User: The target is a DUF4160 domain-containing protein from Pseudomonadota.

Target sequence: MLPFRLTVLRVVGLRFHFYSDEGTEPAHIHVDAGDAECKFWLSPVALARNRGMSAVDIRKIERLVYEYQVFLLEKYDDFQRQ

Starting antibody Fv, with heavy (HC) and light (LC) chains each numbered sequentially: VH: QVQLVQSGAEVKKPGSSVKVSCKASGGFGLASAISWVRQAPGQGLEWMGWIFPFFGSTNYAQKFQGRVIITADESSNTAYMELNSLKSEDTAVYYCAKRLLLRSYGPDGSLTEVLAIWGQGTMVTVSS VL: DIVLTQTPLSLPVSLGDQASISCRSSQSVLDSDGFNDFHWYLQKPGQSPKLLIYKVSNRFSGVPDRFSGSGSGTDFTLKISRVEAEDLGVYFCSQLSENDTTTFGAGTKLELK

Predicted starting complex, target first:
């Protein structure tokens, strides 16, 4: 079965999501911005991967991840407990 | 808690430009888009475009491409919509609007930003 | 662009009537996650639009439970179980596309007979 995307937060221009096959990694979130994407750890917030985002945009997205961190952790935990 | 307060009514001649301001009391908040929507007298709502002040990116409706310029000043928490080459059919109330982060109840449980906060509107009248 | 077609454009009612407003999209508004980013607004005379129903069926804060929304894909319905005087005005459907563009229906004026 191919992995599917589960979007948990949509802000205009950005989609925050999980993949169905995340494995046993620490809590994290994927962020899509058009063709660009990045991944952040959530505990603590730190960049894990960047594909095509500028350093300026990464810093801005990091701020958003901090702002939504509690919600993102709740959804990550809910998703993993299945 | 966030309010959008727009600049006052304007009367303009055809061929001129108008720039409407929209101040977000309490700031733009979470990096969300400020949208502009207009309504001609007795008509429906027409989306013009948005700005995402955090990234400075814009998206314009094709009808207004080339005539509309949407900007934001984060230091003053104010967004602006400038419409150029005004015609009489541009007579309308111009609204700014901002999203709220709202929970969807049910199996998805997601958070969605939805246009929920609207300014009071700015009447722009274009007449000779 | 996604075109939203509302019917009827004018809906005369008596207070206490049930009202039903339809909105049909020119193409599916289902996003890549399988959900519809589809909303309903009420504009009372002299006021800005106010959000009523978001994401098809969720009532916004302060909206009475006599309002309900349903539908998916291309066909959406707003129902008012018992119309009150404060419900009069123009109702707009709206959608947010995958490309973060918005369109509105032309509006349905709910008015007294």
């Amino acid at each position: 079965m191919l992995p599917f995307r589960l979007t948990v937060l949509r802000v205009v221009g950005l989609r925050f999501h999980f993949y169905s096959d995340e494995g046993t990694e620490p809590a994290h979130i994927h962020v899509d911005a058009g063709d660009a994407e990045c991944k952040f750890w959530l505990s603590p917030v730190a960049l894990a991967r960047n594909r095509g985002m500028s350093a300026v945009d990464i810093r801005k997205i990091e701020r958003l991840v901090y702002e939504y961190q509690v919600f993102l952790l709740e959804k990550y935990d809910d998703f993993q407990r299945q | 808690q966030v309010q959008l307060v727009q600049s006052g009514a304007e009367v303009k001649k055809p061929g001129s430009s108008v720039k409407v301001s929209c101040k977000a009391s309490g700031g733009f908040g979470l990096a969300s888009a400020i949208s502009w929507v207009r309504q001609a007298p007795g008509q429906g709502l027409e989306w013009m475009g948005w700005i995402f002040p955090f990234f400075g990116s814009t998206n314009y409706a094709q009808k207004f491409q080339g005539r509309v310029i949407i900007t934001a000043d984060e230091s003053s928490n104010t967004a602006y919509m400038e419409l150029n080459s005004l015609k009489s059919e541009d007579t309308a109330v111009y609204y700014c609007a901002k999203r709220l982060l709202l929970r969807s109840y049910g199996p998805d449980g997601s958070l969605t930003e939805v246009l929920a906060i609207w300014g009071q509107g700015t009447m722009v009248t274009v007449s000779s | 662009d996604i075109v939203l077609t509302q019917t009827p454009l004018s809906l005369p009612v008596s207070l206490g009537d049930q009202a039903s407003i339809s909105c049909r999209s020119s193409q599916s508004v289902l996003d890549s996650d399988g959900f519809n980013d589809f909303h309903w607004y009420l504009q009372k005379p002299g006021q800005s639009p106010k959000l009523l129903i978001y994401k098809v069926s969720n009532r916004f804060s302060g909206v009475p439970d006599r309002f309900s929304g349903s539908g998916s894909g291309t066909d959406f319905t707003l129902k008012i179980s018992r119309v009150e005087a404060e419900d009069l005005g123009v109702y707009f459907c709206s959608q947010l596309s995958e490309n973060d563009t918005t369109t509105f229906g032309a509006g349905t004026k709910l008015e007294l007979k």

Advisor: All structures and binding effects here are computed, and only experiments could confirm them.

User: The first design has HC L to P at position 111 and LC D to G at position 31. HC L111 forms backbone hydrogen bonds with target V8 and R10 and packs against L9 and F71; LC D31 grazes R10 and R15. What happens?

Advisor: It is predicted to bind worse, and the starting antibody remains the working design. No reliable binding pose emerges. Proline lacks a backbone NH, which could disrupt pairing with the target strand, though the glycine may contribute.

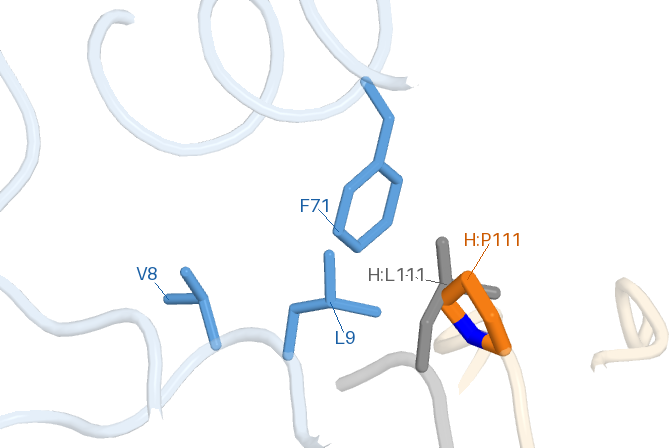
HC L to P at position 111 near target V8, L9 and F71, with old side chains gray, new ones orange and target residues blue. Throughout, dashed lines are the polar contacts of just the one model drawn; the text goes by what most predictions agree on, which may be fewer bonds.

User: What about HC L to S at position 111, with LC S to T at position 97? LC S97 hydrogen-bonds to target R10 through its backbone.

Advisor: This ranks worse and is dropped, again without a dependable pose. Serine can still pair backbones, so losing leucine's hydrophobic bulk may matter, but the threonine's effect cannot be separated.

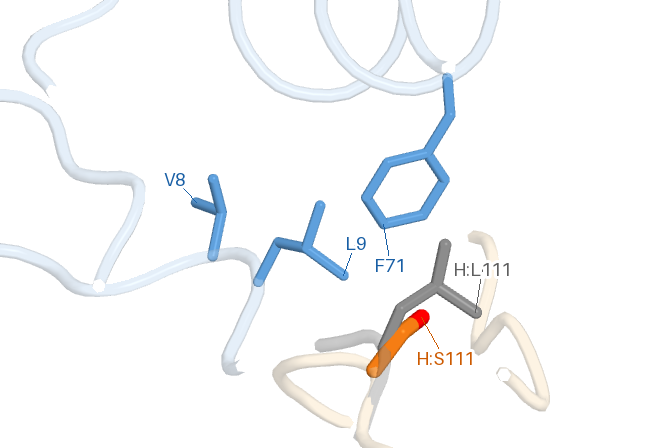
HC L to S at position 111, with target V8, L9 and F71.

User: Next is HC F to L at position 54. The ring lies against target K60, R63 and L64, and its backbone bonds to K60.

Advisor: The replacement is computed to be favorable and enters the working design. Leucine keeps the K60 and L64 contacts but leaves R63, while HC A31 gains target Y68. A smaller hydrophobic side chain may settle more easily against this helix.

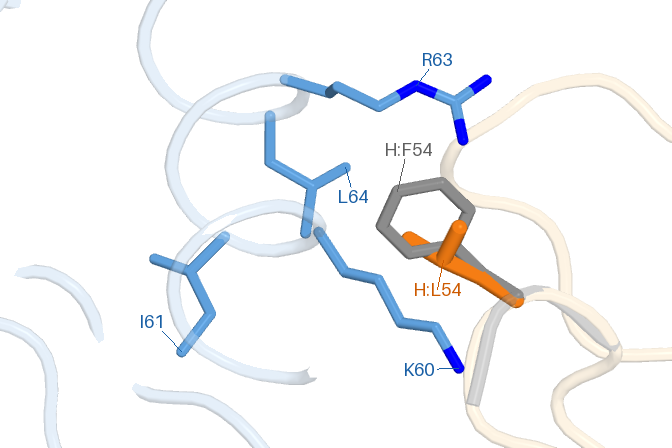
HC F to L at position 54, with target K60, I61, R63 and L64.

User: And LC D to N at position 100? The aspartate forms a salt bridge with target R10, touches V12 and hydrogen-bonds to the G13 backbone.

Advisor: That is expected to reduce affinity and is not kept. Asparagine only brushes those residues, and HC L111 loses both backbone bonds. In this setting, the charge may help hold the target strand in place.

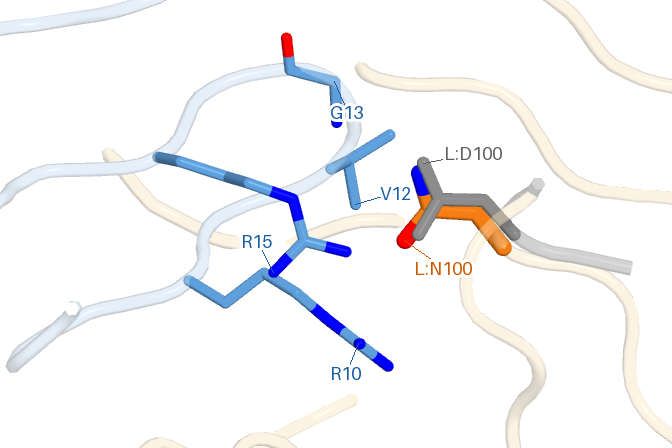
LC D to N at position 100, with target R10, V12, G13 and R15.

User: How about HC W to Y at position 50, which rests on target V12?

Advisor: It ranks about the same, so tryptophan stays. Tyrosine also covers V12, suggesting either ring serves, although several contacts with target R10 are lost and one is gained.

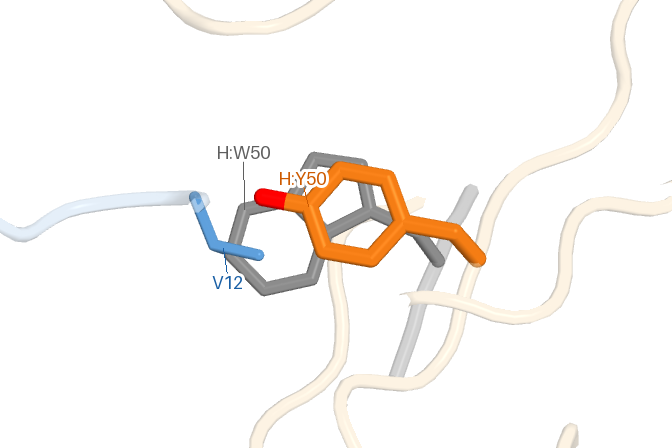
HC W to Y at position 50, with target V12.

User: Now LC F to Y at position 35 and LC E to F at position 98. LC F35 touches target T7, and the LC E98 backbone bonds to R15.

Advisor: The pair is computed to be unfavorable and is discarded. Both contacts disappear, as do salt bridges from LC D31 and D33 to target R10 and R5. Removing an acid near so many arginines may be costly, though neither replacement is isolated.

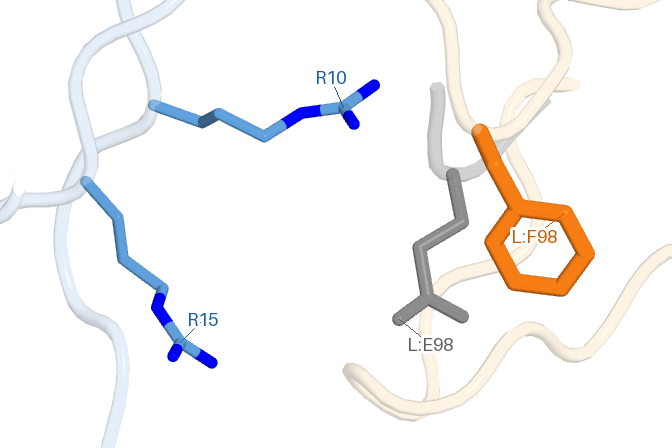
LC E to F at position 98, with target R10 and R15.

User: What of HC E to D at position 113 with HC L to I at position 115? The glutamate touches target V11; the leucine has no lasting contact.

Advisor: This is predicted to bind better and becomes the working design. HC D113 keeps V11, pairs backbones with target R10 and hydrogen-bonds to the V12 backbone. The shorter side chain plausibly lets the loop approach closer, but HC I115, still without steady contact, could help indirectly.

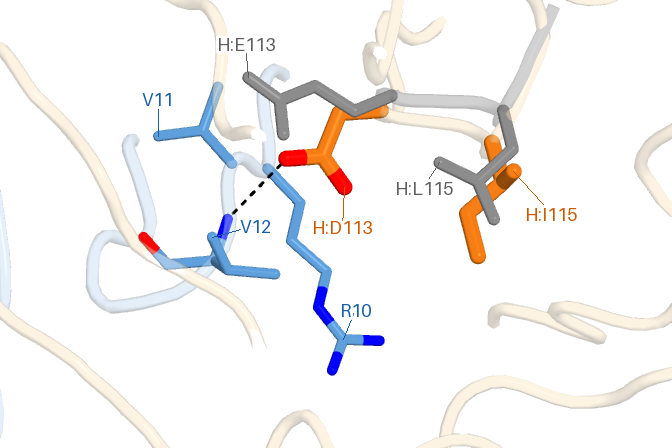
HC E to D at position 113 and L to I at position 115, with target R10, V11 and V12.

User: Suppose HC changes L to I at position 30, where leucine meets target R63, L64 and E67.

Advisor: Predicted binding is essentially unchanged, and leucine stays. Isoleucine meets the same residues, so branching seems unimportant here.

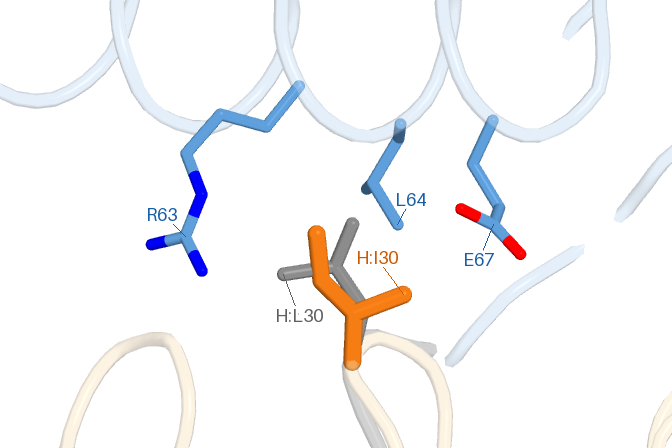
HC L to I at position 30, with target R63, L64 and E67.

User: Take HC R to T at position 99 with LC D to N at position 100. HC R99 skims target V12; LC D100 still engages R10, V12 and G13.

Advisor: Together they are expected to enhance affinity, and both join the working design. Threonine makes no steady contact. Asparagine now hydrogen-bonds to R10 and holds V12 and G13, while LC S32 gains a bond to target R5. Removing a positive charge near an arginine-rich strand may help. Asparagine's effect seems to depend on its surroundings, which now also include HC D113 and I115.

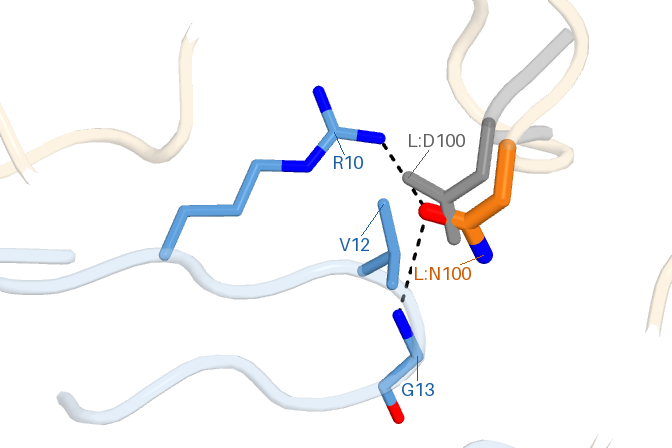
LC D to N at position 100, with target R10, V12 and G13.

User: Then HC L to V at position 54 and HC G to L at position 109? The leucine contacts target K60 and L64; the glycine lightly touches F71 and K75.

Advisor: The design ranks far worse and is dropped. Valine loses L64, the new leucine only grazes K75, and HC R103 and D108 lose their bonds to target E74 and K75. Valine may be too short, or the loop may need glycine's flexibility.

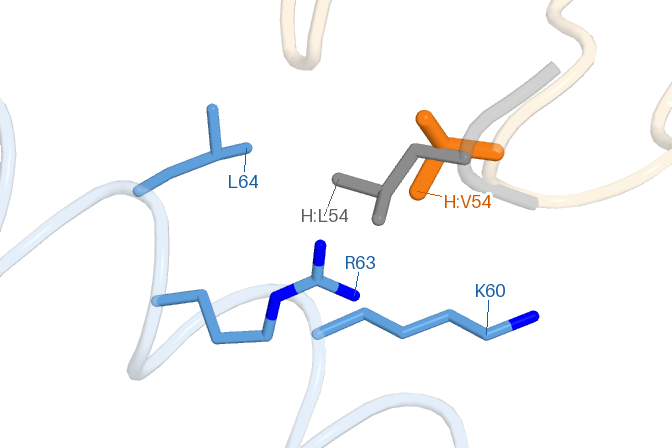
HC L to V at position 54, with target K60, R63 and L64.

User: Consider HC A to S at position 31 and HC L to V at position 101. Both touch target Y68, and the leucine also reaches L9.

Advisor: The computed effect is neutral, so neither is adopted. Serine adds a hydrogen bond to Y68, while valine keeps Y68 but loses L9. Gain and loss may cancel.

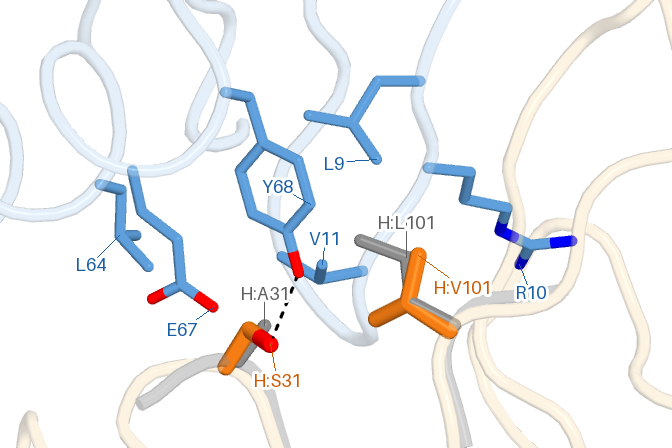
HC A to S at position 31 and L to V at position 101, with target L9, V11 and Y68.

User: What about HC F to L at position 52 and LC F to V at position 35? The first covers target V11 and V12; the second brushes T7.

Advisor: They rank about level with the working design, which stands. Leucine keeps V11 and valine makes no steady contact. HC A33 picks up V12, perhaps compensating.

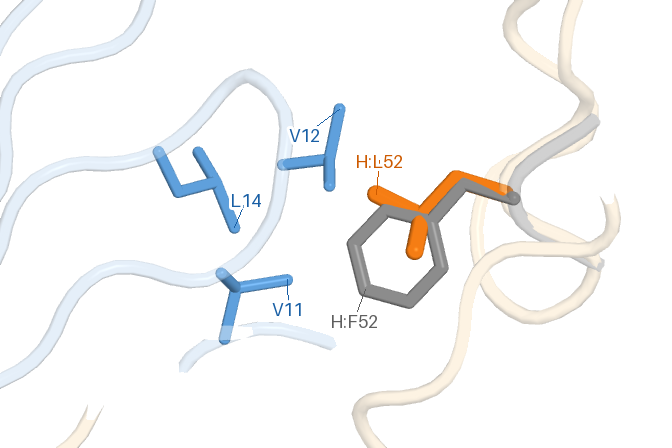
HC F to L at position 52, with target V11, V12 and L14.

User: Try HC L to F at position 111 and LC D to A at position 37. The leucine pairs with the target strand and touches L9, Y68 and F71; the aspartate forms a salt bridge with R10.

Advisor: This is predicted to bind worse and is set aside. Phenylalanine preserves leucine's contacts, whereas alanine scarcely reaches R10. The lost salt bridge is the likelier cause, though the larger ring could contribute.

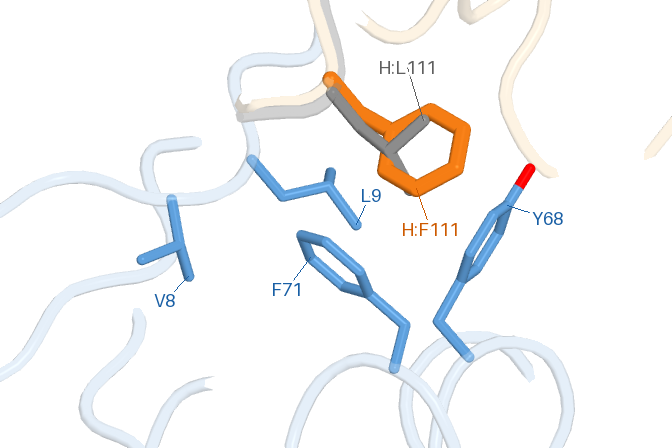
HC L to F at position 111, with target V8, L9, Y68 and F71.

User: And HC L to Q at position 101 with LC D to N at position 31? The leucine sits on target L9 and Y68; the aspartate forms a salt bridge with R15.

Advisor: Little change in affinity is expected, and neither is kept. Glutamine touches target V11 and hydrogen-bonds to Y68, while asparagine gives up R15. That salt bridge may be dispensable, or its loss offset.

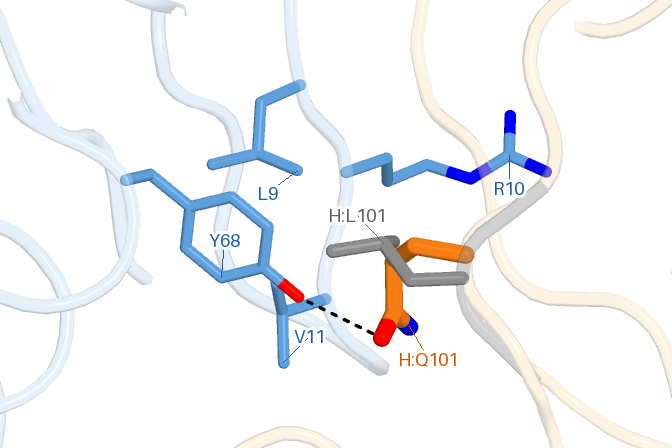
HC L to Q at position 101, with target L9, V11 and Y68.

User: How do HC L to M at position 54 and HC D to L at position 113 fare? HC L54 contacts target K60 and L64; HC D113 pairs backbones with R10 and touches V11.

Advisor: They are computed to be strongly unfavorable and are discarded. Methionine keeps its predecessor's contacts and adds R63, but HC L113 retains only V11. Losing the backbone pairing probably matters more, though methionine is not tested alone.

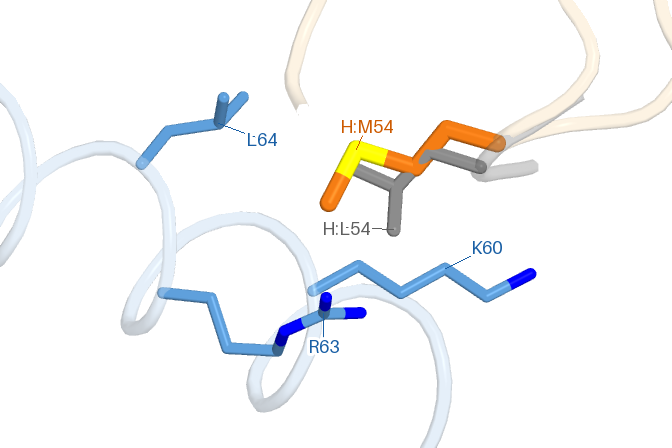
HC L to M at position 54, with target K60, R63 and L64.

User: What about HC D to N at position 113 and LC N to D at position 100? HC D113 holds target R10 and V11; LC N100 engages R10, V12 and G13.

Advisor: The ranking hardly moves, so the working design stands. HC N113 keeps the backbone pairing, and LC D100 restores the R10 salt bridge. Short polar shape may matter more than which position carries the charge.

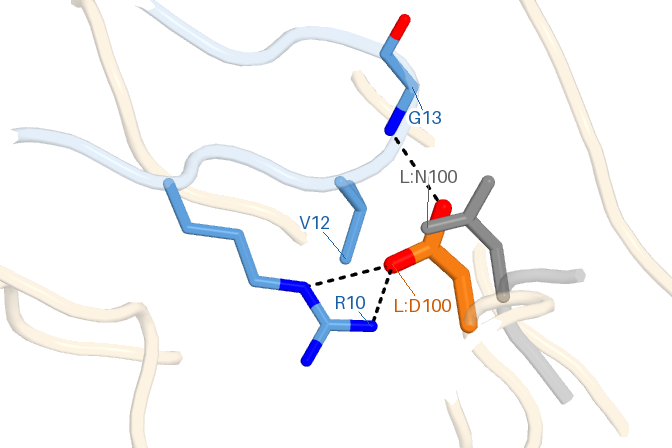
LC N to D at position 100, with target R10, V12 and G13.

User: Which design is best overall, and what does this target want?

Advisor: The best carries HC L54, T99, D113 and I115 with LC N100. It is predicted to bind far better than the start, with a confidently modelled interface.

Final sequence: VH: QVQLVQSGAEVKKPGSSVKVSCKASGGFGLASAISWVRQAPGQGLEWMGWIFPLFGSTNYAQKFQGRVIITADESSNTAYMELNSLKSEDTAVYYCAKTLLLRSYGPDGSLTDVIAIWGQGTMVTVSS VL: DIVLTQTPLSLPVSLGDQASISCRSSQSVLDSDGFNDFHWYLQKPGQSPKLLIYKVSNRFSGVPDRFSGSGSGTDFTLKISRVEAEDLGVYFCSQLSENNTTTFGAGTKLELK

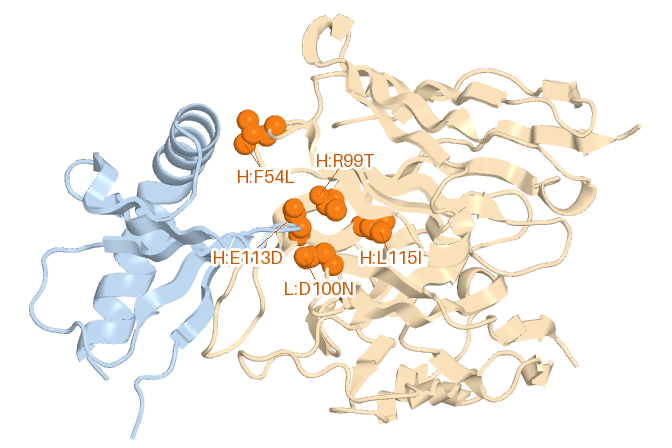
The final complex, with the target pale blue, the binder pale orange and changed side chains as orange spheres.

The predictions favor backbone pairing with target V8 and R10, through a bulky hydrophobic residue at HC 111 and a short polar one at HC 113. They favor leucine at HC 54, beside HC F55, against the helix bearing K60 and L64, and an aromatic ring at HC 50 over V12. Target R5, R10 and R15 suit acidic partners, notably LC D33 and D37, while LC 100 takes aspartate or, in some settings, asparagine. HC 30, 31, 52 and 101 appear tolerant.

Judging from paired replacements, the predictions disfavor proline or serine at HC 111, leucine at HC 113, valine at HC 54 combined with leucine at HC 109, and hydrophobic residues in place of LC D37 or E98.